Interviewer: The target is a biotin/lipoyl-binding carrier protein from Micrococcaceae: MAETIAADMGANVWKILVAPGDKVEEDDVFMILEAMKMEIPVTAEDSGTVLSIDVAEGDVVAPGQALIQFESE

The starting nanobody, numbered sequentially, is: QVKLQQSGGGLVQPGGSLRLSCAASESISGKNLMGWYRQAPGNQRELVATIADSGRTYYADSVKGRFTISRDNAKNTVYLQMNNLEPGDTAVYYCNLRVRGSDGVSTFYWGQGTQVTVSS

Folding the sequences together gives this model.
């Protein structure tokens, strides 16, 4: 099932830890965002495969903004 | 309300080791992530390591191979074993618990902080 992983708060994209085609397991970290003067991990809720990455390191994102397209198992 | 009580820390020489502990005041049900942040003067809180309720871990590049995070869910406690410490590891270390509610909103809980100083 394809799904969009979206930001739940305004943030800067600090580090992207995955690439398109990567397989991930539940609780793996996709990327680290910077918000509220701290680094916040974005984690997988389910096992699956990264389809695409909608942002780049250094981008500023808004709440609801797409980060990753993900094919959950 | 969950409270986090930290222990450990202190002064150590370069190359030394310390173990930090952080106990939650109650069992944590549901999706959660425990971890450690650190903050040196003038810096933001840097993520050090996390461990999910599933046991899946994450480490910052600066600590990989030197630090090990673990958790004992029966004791509601997270540990950070810090080996081969360097002066750059000097900071106040904060335990963190992130709990995702049924509405999808995360609540963050913080420990009181403990000083780690790496100095000759």

Designer: Every structure and effect on binding here is a model's informed guess, not a measurement.

Interviewer: The binder's A52 rests against target D27, and its R98 hydrogen-bonds to the backbone of target P41. Would A52Y with R98W be a step backward?

Designer: Yes, predicted binding worsens greatly, and no reliable pose emerges. Either bulky ring might crowd the interface.

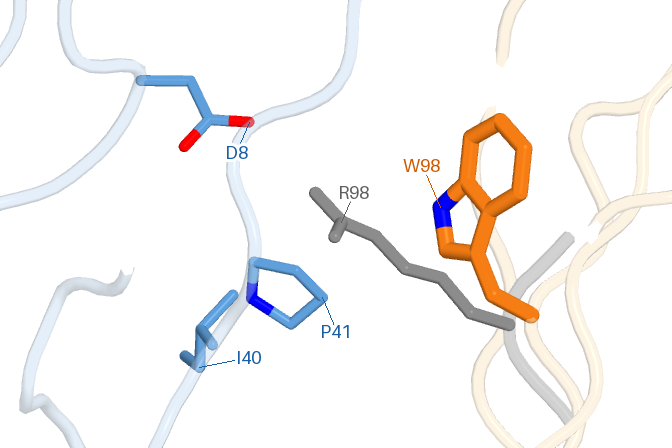
R98W laid onto the earlier pose near target D8, I40 and P41, with the old side chain gray, the new orange and the target's residues blue. Only one of the repeated predictions is pictured each time, with dashes for its possible hydrogen bonds; the text goes by what most predictions agree on, which may be fewer bonds.

Interviewer: Binder L33 grazes target P41, S54 hydrogen-bonds to target D27, and Y58 covers target L17, V29 and I32. Do L33R, S54K and Y58F improve affinity?

Designer: Yes, predicted affinity improves, and this becomes the template. R33 hydrogen-bonds to the D27 backbone, K54 forms a salt bridge with target E26, and F58 covers the same hydrophobic patch. Positive charge probably suits this acidic loop, though the three substitutions share the credit.

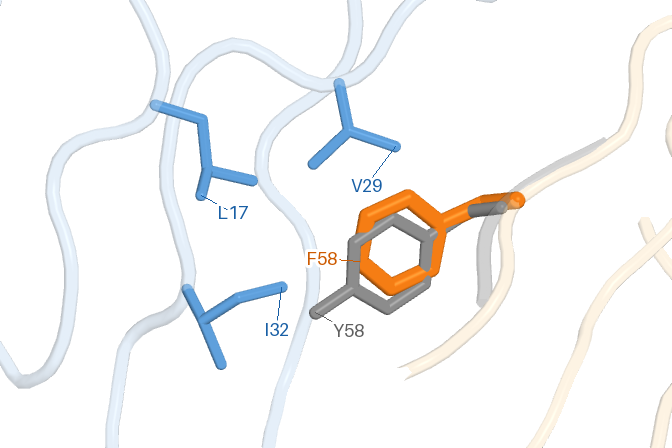
Y58F beside target L17, V29 and I32.

Interviewer: Binder R56 forms salt bridges with target E25 and D28, and R98 still bonds to target P41. Does R56N with R98Q favour or disfavour binding?

Designer: The pair is predicted to disfavour it strongly, leaving no dependable pose. Short, neutral asparagine cannot form those salt bridges, a plausible cause.

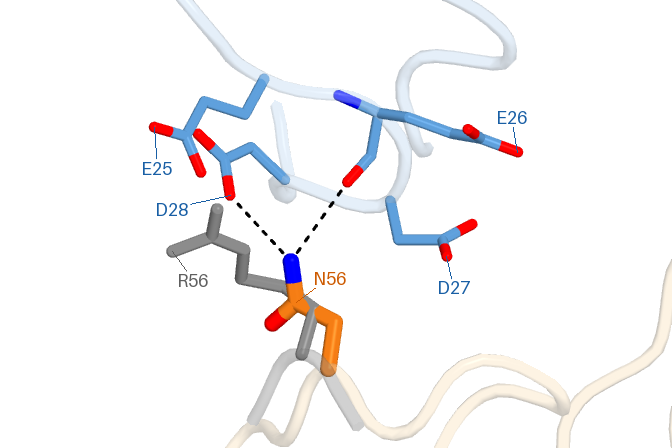
R56N beside target E25, E26, D27 and D28.

Interviewer: Now R98Q comes with F108W, in CDR3, where the phenylalanine lies against target M38. Is this a downgrade from the template?

Designer: No, a predicted upgrade, and our new template. W108 spans target M38 and I40, while Q98 only brushes P41. Binder R45 gains contact with M38, and binder Y37 loses its hydrogen bond to target E39. The broader ring may bury more hydrophobic surface. Since Q98 is tolerated here, R56N looks responsible for the previous loss.

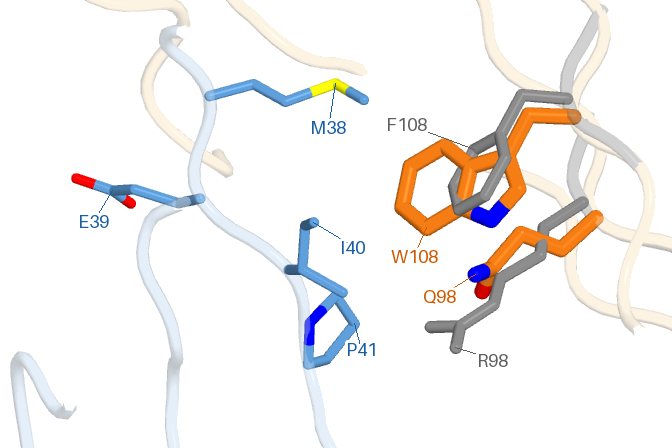
F108W and R98Q beside target M38, E39, I40 and P41.

Interviewer: R56H alters the arginine bridging target E25 and D28, and W108F the ring on target M38 and I40. Does binding go down?

Designer: Yes, steeply, in the prediction. H56 hydrogen-bonds to E25 and touches target D27, but both salt bridges vanish. F108 loses I40, although the binder's Y37 bond returns. Lost charge and reduced packing may both contribute.

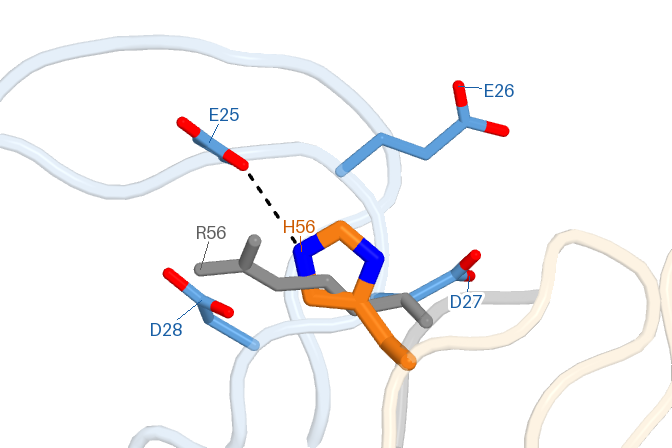
R56H beside target E25, E26, D27 and D28.

Interviewer: Binder K31 pairs with target E26 and D27, and K54 with E26. Is K31H with K54H a favourable change?

Designer: No, it is modelled as unfavourable. Both histidines hydrogen-bond to D27, and binder W108 loses contact with target M38. Histidine is mostly uncharged, so it is probably a poor stand-in for lysine beside these acids.

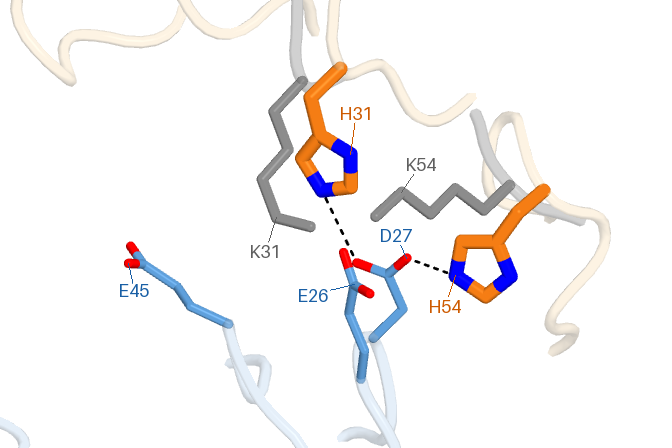
K54H and K31H with target E26, D27 and E45.

Interviewer: Binder K54 and R100 form salt bridges with target E26 and E45, respectively. Would K54Q with R100I be a step backward?

Designer: Yes, predicted binding worsens sharply. Q54 hydrogen-bonds to target D27, while I100 finds no lasting partner. Losing two charge pairs is the likely reason.

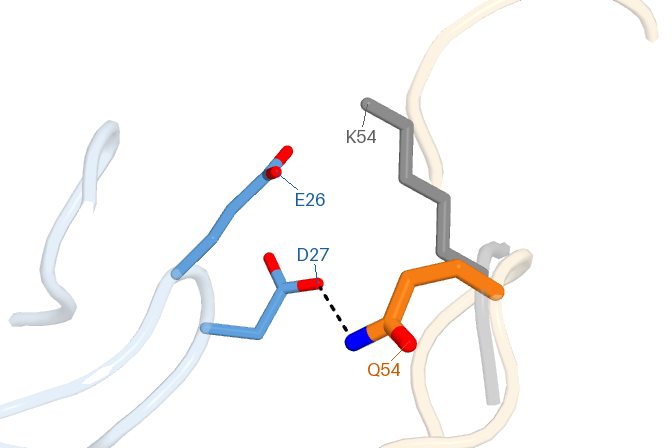
K54Q beside target E26 and D27.

Interviewer: Does A52P, replacing the CDR2 alanine against target D27, improve affinity?

Designer: No, expected affinity plummets, and the model cannot place the binder reliably. Proline restricts the backbone and lacks an amide hydrogen, so it may distort the segment presenting K54 and R56.

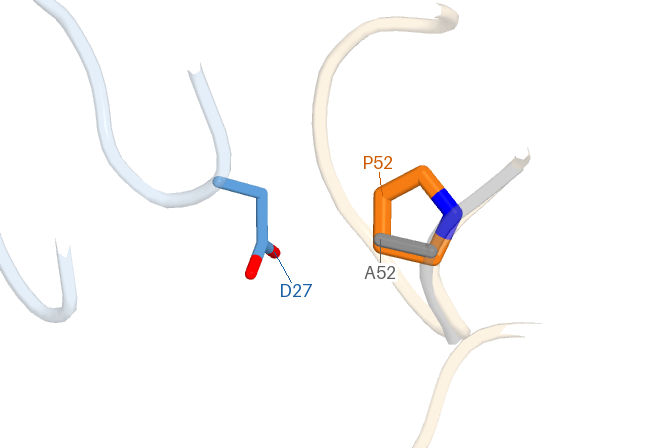
A52P beside target D27.

Interviewer: Binder R33 touches target D27 and T43, F58 covers target L17, V29 and I32, and R100 pairs with target E45. Do R33Q, F58L and R100K favour or disfavour binding?

Designer: They heavily disfavour it in the model, which finds no convincing pose. Lost charge at 33, a smaller side chain at 58 and shorter reach at 100 could each matter.

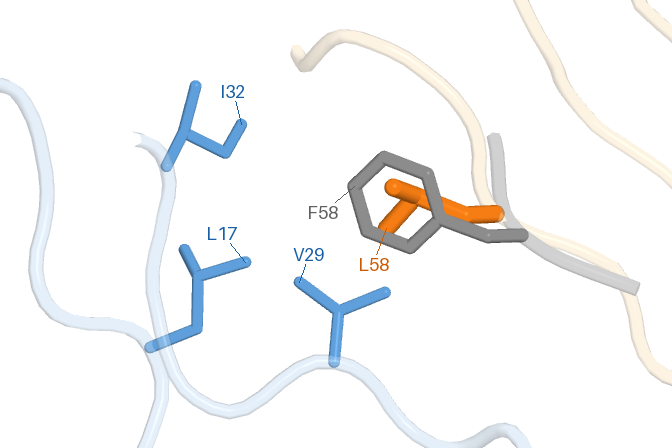
F58L beside target L17, V29 and I32.

Interviewer: F58V and R100Y also change the residues on that hydrophobic patch and target E45. Is this variant a downgrade?

Designer: Yes, a large predicted downgrade, again without a trustworthy pose. Valine probably covers too little of the patch, and tyrosine cannot supply the salt bridge.

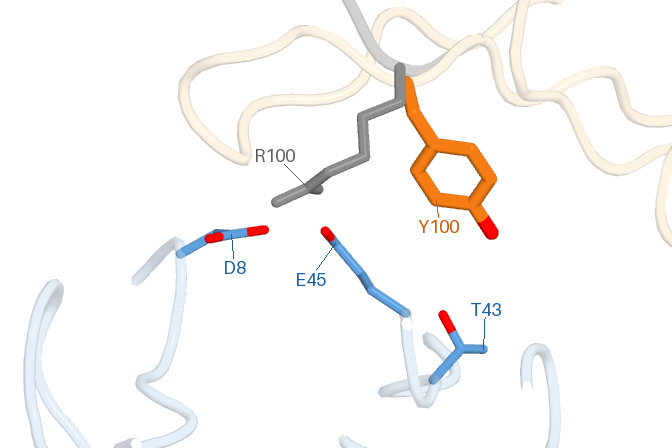
R100Y laid onto the earlier pose near target D8, T43 and E45.

Interviewer: F58Y and W108Y put tyrosine in place of the rings on the target's L17 patch and on its M38 and I40. Does binding go down?

Designer: Yes, predicted binding falls. Y58 keeps all three partners, while Y108 keeps only M38. The lost I40 contact hints at position 108, though the added hydroxyl at 58 may also cost something.

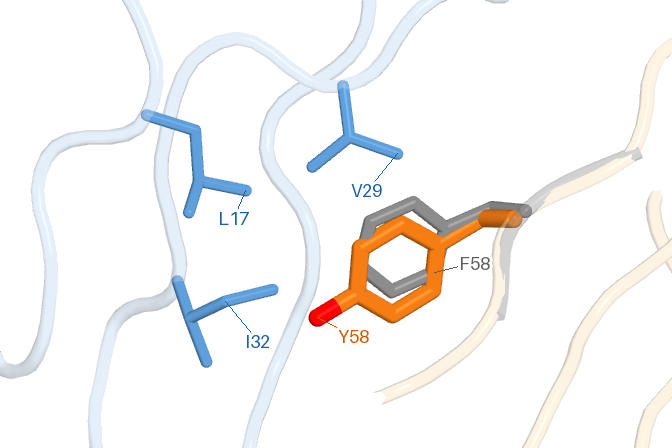
F58Y beside target L17, V29 and I32.

Interviewer: Binder R33 bonds to the backbone of target D27, K54 pairs with target E26, and R56 with target E25 and D28. Are R33K, K54E and R56I favourable together?

Designer: No, they are predicted to be very unfavourable, and the pose becomes uncertain. Removing one positive charge and reversing another presumably undermines attraction to the acidic loop.

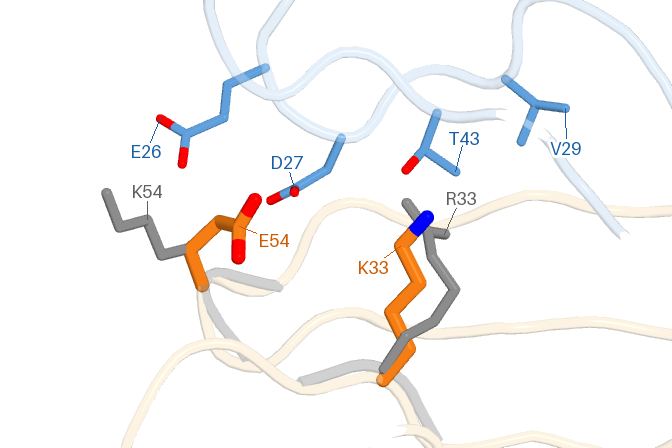
R33K and K54E laid onto the earlier pose near target E26, D27, V29 and T43.

Interviewer: Would R33Q alone, replacing the arginine on target D27 and T43, be a step backward?

Designer: Yes, modelled binding worsens. Q33 loses D27 and merely skims target P41 and T43, suggesting that arginine's reach or charge helps. The drop is smaller than when F58L and R100K accompany it, so at least one of those probably hurts too.

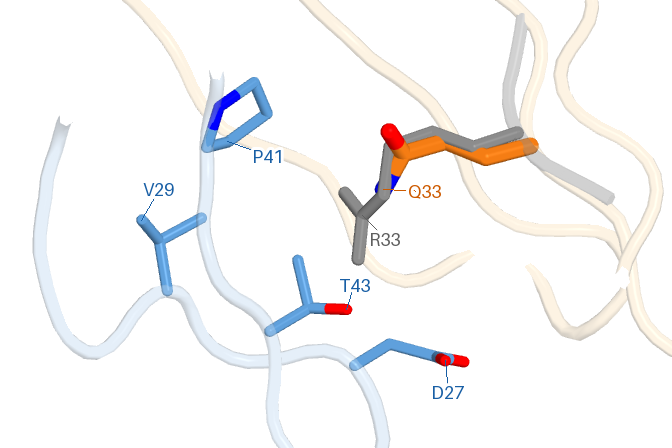
R33Q with target D27, V29, P41 and T43.

Interviewer: Binder S106, in CDR3, has no consistent contact with the target. Does S106W improve affinity?

Designer: Yes, computed affinity improves, making this the template. Yet W106 has no stable partner either, and binder R33 loses its hydrogen bond to target D27. The contacts do not explain the gain.

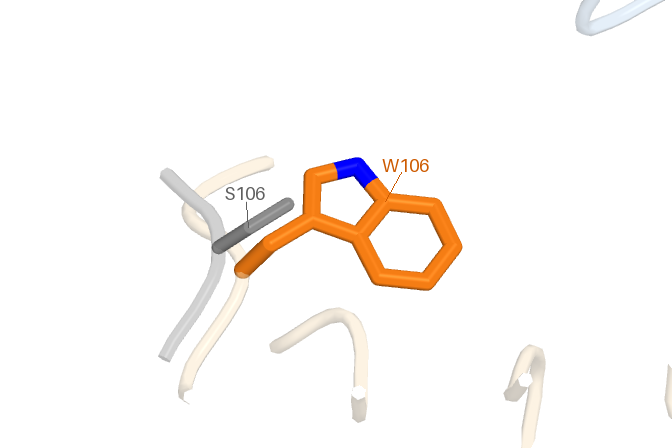
S106W, with no target residue close enough to draw.

Interviewer: Binder K31 pairs with target E26 and D27, F58 sits on the hydrophobic patch, and R100 pairs with target E45. Do K31E, F58Y and R100P favour or disfavour binding?

Designer: The prediction strongly disfavours them. E31 puts negative charge beside E26 and D27, P100 loses E45, and Y58 retains the patch. Repulsion and lost salt bridges are the likeliest causes.

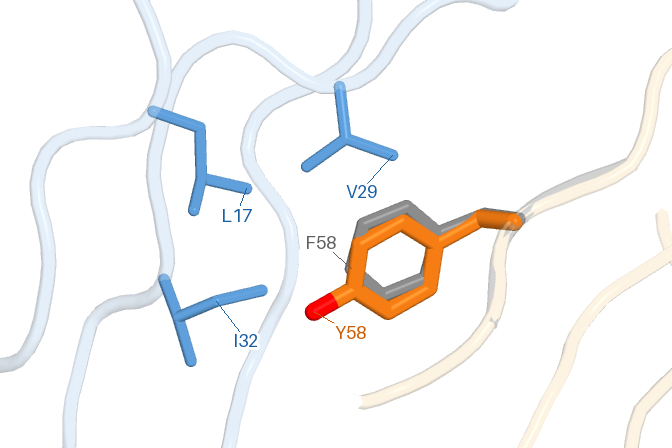
F58Y against target L17, V29 and I32.

Interviewer: A52G removes the methyl group resting on target D27. Is that a downgrade?

Designer: No, essentially a lateral move in predicted binding, so the template stays. G52 has little contact with D27, and binder D53 now lies near the like-charged target E26. The methyl appears to contribute little.

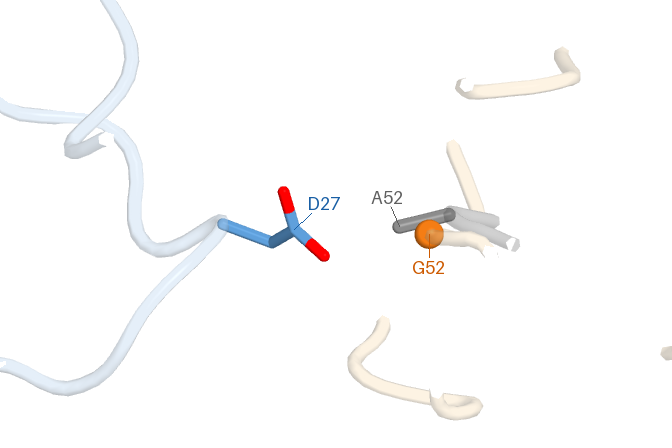
A52G beside target D27.

Interviewer: Which design is best overall?

Designer: The one carrying L33R, S54K, Y58F, R98Q, S106W and F108W, predicted to bind far better than the start, with a confidently modelled interface: QVKLQQSGGGLVQPGGSLRLSCAASESISGKNRMGWYRQAPGNQRELVATIADKGRTFYADSVKGRFTISRDNAKNTVYLQMNNLEPGDTAVYYCNLQVRGSDGVWTWYWGQGTQVTVSS

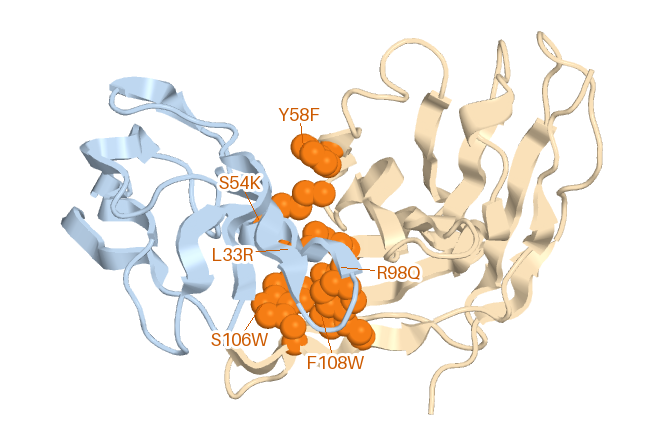
The final complex, with the target pale blue, the binder pale orange and the side chains that differ from the start as orange spheres.

Interviewer: What does this target want from a binder?

Designer: The predictions favour positive charge facing its acidic loop, E25 to D28: binder K31, K54 and R56, with R33 nearby. They also favour R100 opposite target E45.

Its hydrophobic surfaces seem to suit aromatic rings, with binder F58 on L17, V29 and I32, and W108 on M38 and I40. The framework contributes too: binder Q44, R45 and L47 hydrogen-bond to target E34, K37 and E39, and W110 touches M38, though no variant probes these. W106 is favoured for unclear reasons.

Keep binder position 52 small, and avoid proline there. Also avoid neutral or acidic replacements for those lysines and arginines, and smaller side chains at 58 and 108, remembering that most of this evidence comes from combined substitutions.